# Reading a minibinder interface on a bacterial ABM domain

The starting design is an 80-residue helical minibinder set against a bacterial ABM domain-containing protein. Every structure and binding outcome here is computed, and none comes from an experiment.

Target sequence: MAATYLNNVRVRCKEGCEDKFIAETKQWVNPEGMLDAYWAKTGERSYCFVGLWESEEKLVAARPVMIEHLNRVREFFEELSPDLGVTDPVSGSVVTHKA

Starting binder: MTVKEFADQVHSALRWYMSGPERTFKLEKKLIKEMVEEYEKLAGKDKEMKKIVKKLKKAVKGDRKARLKLLKELMEIVHQ

The two are predicted to dock like this:
């Protein structure tokens, strides 16, 4: 099933917290409608999440559990910038897909 | 929980609901109301947390500019 919606979150771990953060990501169970979930290292202590969703409706329904998970791991993160706080989330409809 | 930690969590939650287009935010009104109610329960009788919840109630009913203004105010509290 191809994704029709995705979300992305940028974070930066505190010094010494990367292993604990990565371990927490391995415990994650995809909510209903999340087809794939990836964390990629994008720089020094910097990570990017990509969640691929079957629909916007499924992502919307999962907002509370996604926020609960964020709150559980936020202790491992430092502020990205004074304006952004600890996470930088974006989401939107898939406009092109190439397989 | 401290007022700073509360402000930080409210900031993150609001940003998550604002992470997509405005159309998505409008579709989430019921969940956003439930989120506000959860923070209201967490605030309990704490005067400063209750002030934050009052601002949140107003901002979620407002336009994007109102919500961006609240996000800035919340970070000011976090950095006090």
């Amino acid at each position: 099933m191809a994704a029709t919606y995705l979300n992305n979150v940028r974070v930066r771990c505190k010094e010494g917290c990367e292993d604990k953060f990565i371990a927490e990501t391995k415990q994650w169970v995809n909510p209903e409608g999340m087809l794939d979930a990836y964390w990629a290292k994008t720089g020094e202590r910097s990570y990017c999440f990509v969640g691929l969703w079957e629909s916007e409706e499924k992502l919307v329904a999962a907002r509370p559990v996604m926020i609960e998970h964020l709150n559980r791991v936020r202790e491992f993160f430092e502020e990205l910038s004074p304006d952004l706080g600890v996470t930088d989330p974006v989401s939107g409809s898939v406009v092109t897909h190439k397989a | 929980m401290t007022v700073k930690e509360f402000a930080d969590q409210v900031h993150s939650a609001l940003r998550w609901y604002m992470s997509g287009p405005e159309r998505t935010f409008k579709l989430e009104k019921k969940l956003i109301k439930e989120m506000v109610e959860e923070y209201e329960k967490l605030a309990g009788k704490d005067k400063e947390m209750k002030k934050i919840v009052k601002k949140l109630k107003k901002a979620v009913k407002g336009d994007r500019k109102a919500r961006l203004k609240l996000l800035k105010e919340l970070m000011e509290i976090v950095h006090q």

The binder's first helix lies across target helix and strand residues, with W16 among the target's V9, M66, I67, L70 and P89. Binder S19 pairs backbone to backbone with target S91. The second helix meets target Y5, E56, V60 and R63, while the fourth reaches the loop containing E79 and P82.

Each mutant is compared with the parent, meaning the best design so far. Replacements are always in the binder.

## 1. Position 79

Changing H to K at position 79 is predicted to diminish binding. The histidine hydrogen-bonds to target E79 and rests against both E79 and P82. Lysine keeps only the P82 contact and forms no salt bridge, so the compact ring seems to fit this loop better.

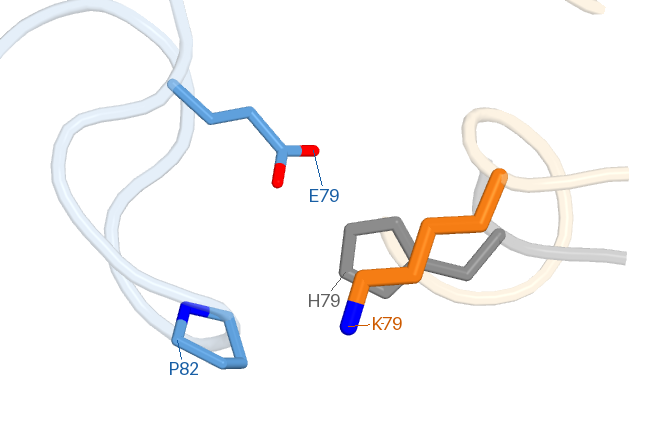
H to K at position 79 beside target E79 and P82, with the old side chain gray, the new one orange and target residues blue. The close-ups each come from a single predicted structure, whose polar contacts are dashed; some don't hold up in repeat predictions, and the text doesn't count them.

## 2. Positions 17 and 39

With Y to L at position 17 and Y to H at position 39, predicted affinity is much lower. The mutant cannot be placed reliably on the target. In the parent, Y17 lies against target R63 and I67, while Y39 only grazes N71. Losing the ring at 17 is the likelier cause, though the replacements are not separated.

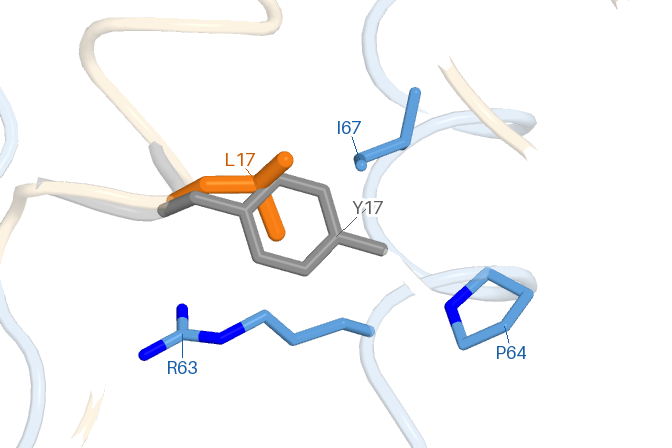
Y to L at position 17, with target R63, P64 and I67.

## 3. Position 24

T to E at position 24 is predicted to boost binding. Threonine hydrogen-bonds to target Y5 and E56. Glutamate keeps the Y5 bond, adds one to S91 and forms a salt bridge with R63. These gains apparently outweigh having the negative charge of target E56 nearby. This mutant becomes the parent.

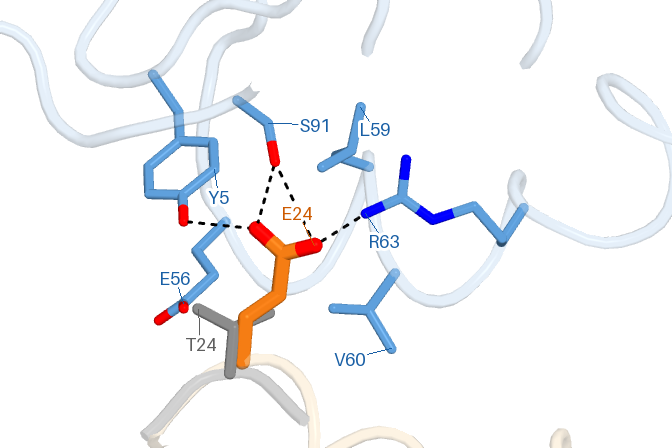
T to E at position 24, with target Y5, E56, R63 and S91.

## 4. Position 17

The mutant with Y to M at position 17 is inferior by the score. Methionine still touches target R63 but loses I67. A broad aromatic ring probably spans these helix residues better than a narrow, flexible chain.

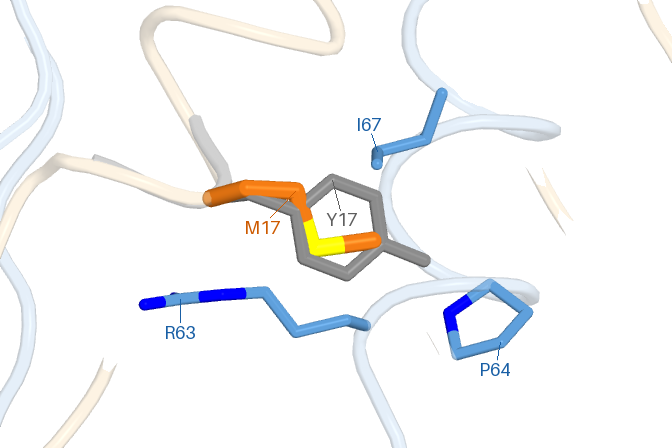
Y to M at position 17, with target R63, P64 and I67.

## 5. Positions 16 and 75

Combining W to E at position 16 with M to Y at position 75 is predicted to diminish binding sharply. E16 stays against target I67, L70 and P89 but gives up V9, M66 and T87. Y75 leaves target G85 for E79 and P82, and binder H79 loses its hold on P82. Placing a charge in a hydrophobic pocket is probably costly, although either replacement could contribute.

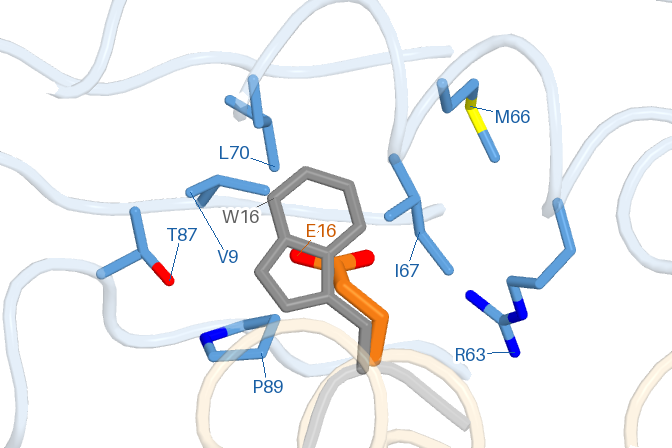
W to E at position 16, with target V9, M66, I67, L70, T87 and P89.

## 6. Position 75

M to R at position 75 leaves predicted affinity essentially unchanged. Arginine trades methionine's contact with target G85 for a salt bridge to E79 and a hydrogen bond to the P82 backbone. Such polar bonds may only repay the cost of displacing water. The parent keeps M75.

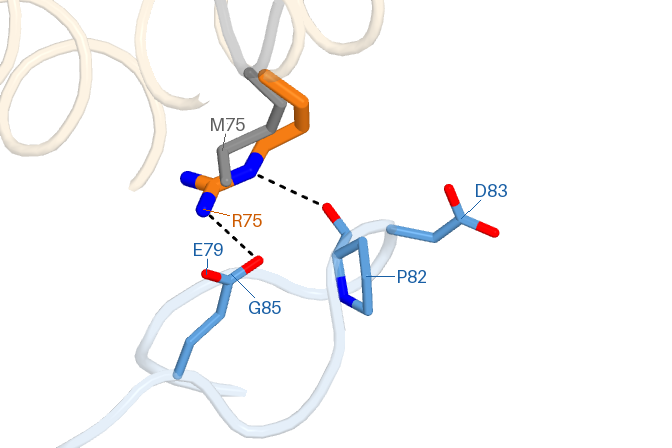
M to R at position 75, with target E79, P82, D83 and G85.

## 7. Position 24

Predicted affinity is far lower after E to Y at position 24. The ring leans on target Y5 and E56, but the hydrogen bonds to Y5 and S91 and the salt bridge to R63 disappear. Binder R23 and L27 also lose contact with E56. The site appears to favor polar bonding over bulk.

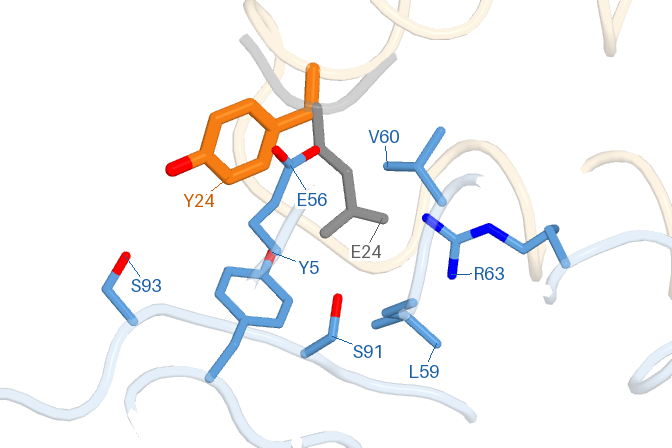
E to Y at position 24, with target Y5, E56, R63 and S91.

## 8. Position 75

M to H at position 75 is markedly inferior by the score. Histidine leaves target G85 to sit against P82 and bond to its backbone. Meanwhile binder H79 loses P82, R15 loses the target's L84 backbone, and W16 loses its packing against T87. As with tyrosine, a ring here may compete with H79, which arginine seems to avoid.

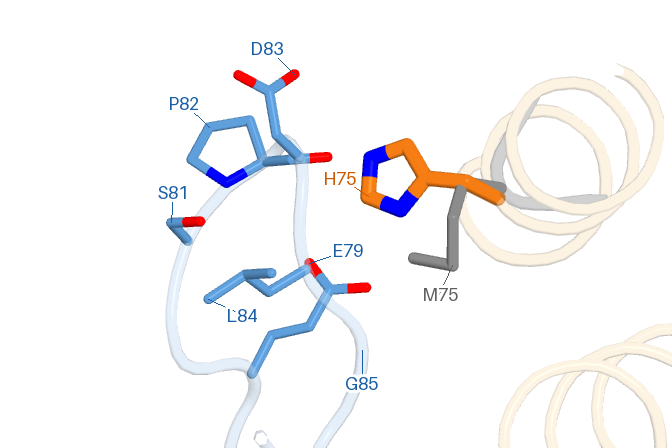
M to H at position 75, with target E79, P82, L84 and G85.

## 9. Positions 13 and 19

Together, A to L at position 13 and S to D at position 19 are predicted to diminish binding. L13 touches target I67, as alanine does. D19 keeps the backbone pairing with target S91 and turns a hydrogen bond to R63 into a salt bridge. However, binder D8 loses its backbone bond to target R74, and Q9 slips off that residue. The first helix may have shifted, through either replacement.

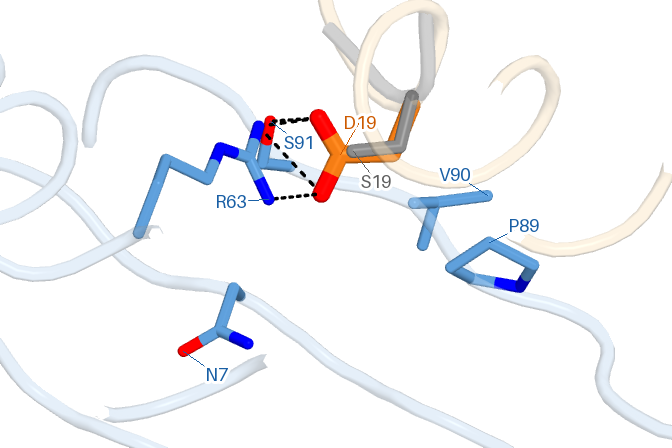
S to D at position 19, with target R63, P89, V90 and S91.

## 10. Position 21

P to V at position 21 makes no appreciable difference to the score. This loop proline only brushes target Y5 and S91, and valine makes no lasting contact, so little seems to be at stake. The parent stands.

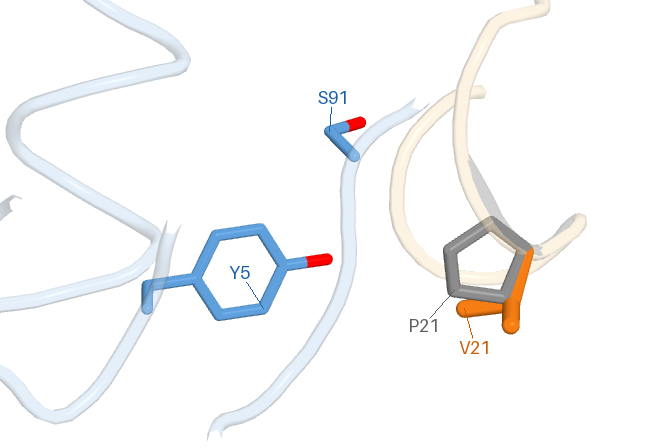
P to V at position 21, with target Y5 and S91.

## 11. Positions 12 and 28

Pairing S to R at position 12 with E to D at position 28 gives much lower predicted affinity. Serine hydrogen-bonds to target R74, whereas R12 bonds to N71 and presses its positive charge against R74. Binder D8 and Q9 lose contacts with R74 too. D28 retains glutamate's contacts with target V60 and R63, making repulsion at 12 the more plausible, though unisolated, cause.

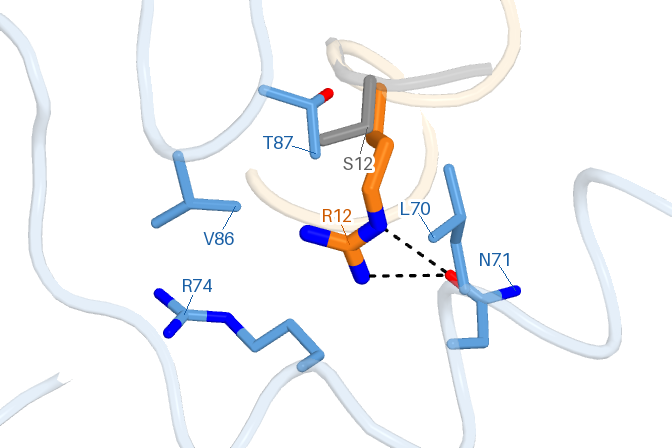
S to R at position 12, with target L70, N71 and R74.

## 12. Position 19

S to W at position 19 is predicted to diminish binding severely, and no dependable bound arrangement emerges. Serine nestles against target P89 and V90, bonds to R63 and pairs with the S91 backbone. Tryptophan is presumably too large for such a close approach.

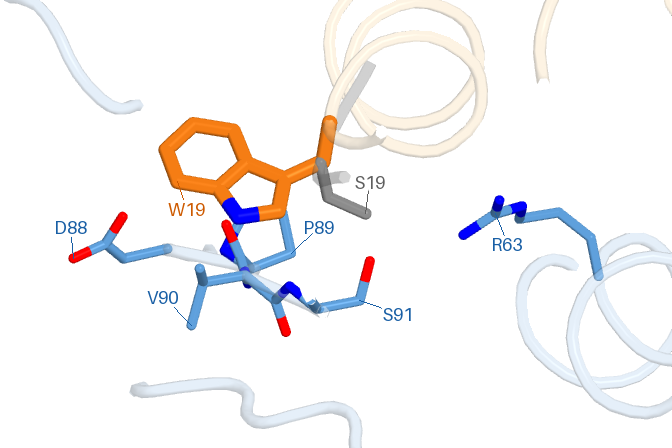
S to W at position 19, with target R63, P89, V90 and S91.

## 13. Positions 12 and 23

A mutant carrying S to V at position 12 and R to S at position 23 is inferior by the score. Valine touches target L70 but has no hydroxyl to bond with R74. The short S23 hardly reaches target E56, so arginine's salt bridge is gone. Either polar loss could explain the decline.

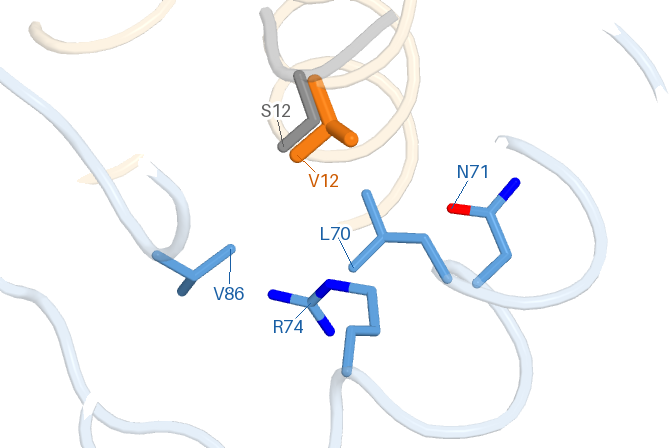
S to V at position 12, with target L70, N71 and R74.

## 14. Positions 16 and 75

With W to F at position 16 and M to R at position 75, predicted affinity is higher. Phenylalanine keeps the packing against target V9, I67, L70, T87 and P89, while giving up M66 and the hydrogen bond to T87. R75 again engages target E79 and the P82 backbone.

Because R75 alone is neutral in this same parent, the gain probably comes from F16, alone or in combination. The smaller ring may settle more comfortably, though the contacts do not show why. Both replacements pass into the new parent.

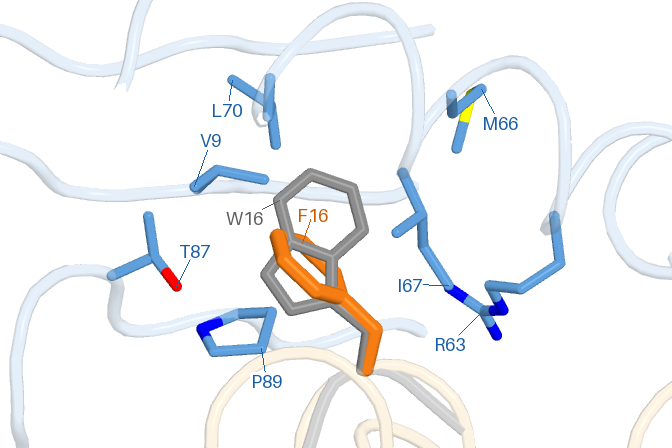
W to F at position 16, with target V9, M66, I67, L70, T87 and P89.

## 15. Position 39

Predicted affinity stays about level after Y to W at position 39. Tyrosine only skims target N71, and tryptophan finds no stable partner, suggesting that this position lies outside the working interface. The parent retains Y39.

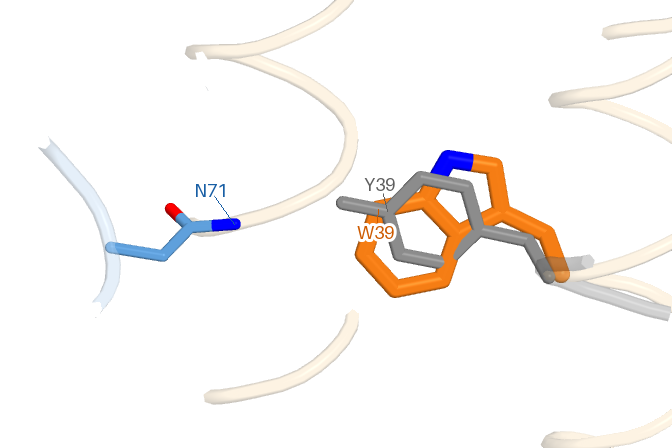
Y to W at position 39, with target N71.

## 16. Position 28

E to S at position 28 is superior by the score. Serine gives up the salt bridge to target R63 and scarcely contacts V60. Elsewhere, binder R23 settles against target E56 and gains a salt bridge to E57, while E24 packs against Y5. Since E24 already pairs with R63, a second acid may be redundant, and removing it may let the second helix seat better. The replacement is kept.

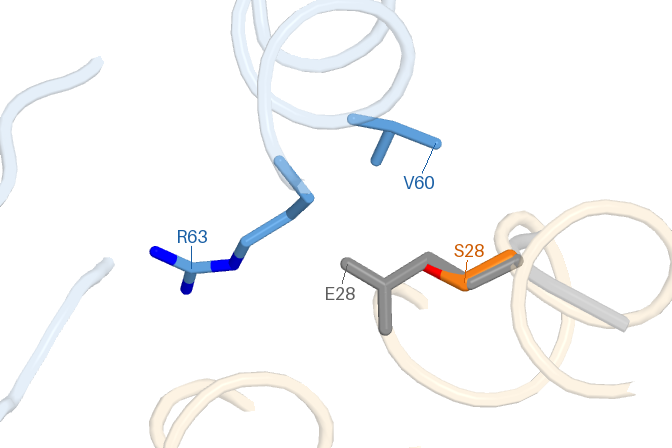
E to S at position 28, with target V60 and R63.

## The resulting design

The best design carries F16, E24, S28 and R75. Its predicted affinity is far higher than that of the starting binder, and its interface is modelled with confidence.

Final binder: MTVKEFADQVHSALRFYMSGPEREFKLSKKLIKEMVEEYEKLAGKDKEMKKIVKKLKKAVKGDRKARLKLLKELREIVHQ

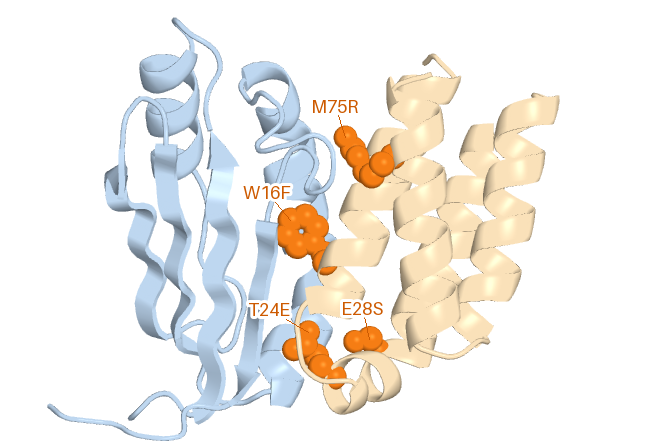
The whole final complex, with the target pale blue, the binder pale orange and side chains that differ from the start as orange spheres.

## What this target asks of a binder

The predictions favor an aromatic center on the first helix: phenylalanine at 16 against target V9, I67, L70 and P89, and tyrosine at 17 across R63 and I67. Small serines suit 12, beside target R74, and 19, against the strand at S91. Binder D8 and R15 add salt bridges to target R74 and D88.

On the second helix, they favor glutamate at 24 to link target Y5, R63 and S91, arginine at 23 facing E56 and E57, and serine at 28. Binder L27 and L31 cover target V60. At the target's E79 loop, histidine suits 79, with arginine or methionine at 75. Positions 21 and 39 appear to contribute little.

The predictions argue against bulk at 19 or 24, a ring at 75 and losing the ring at 17. Less certainly, since they appear only in paired replacements, they also discourage an acid at 16 and a positive charge at 12.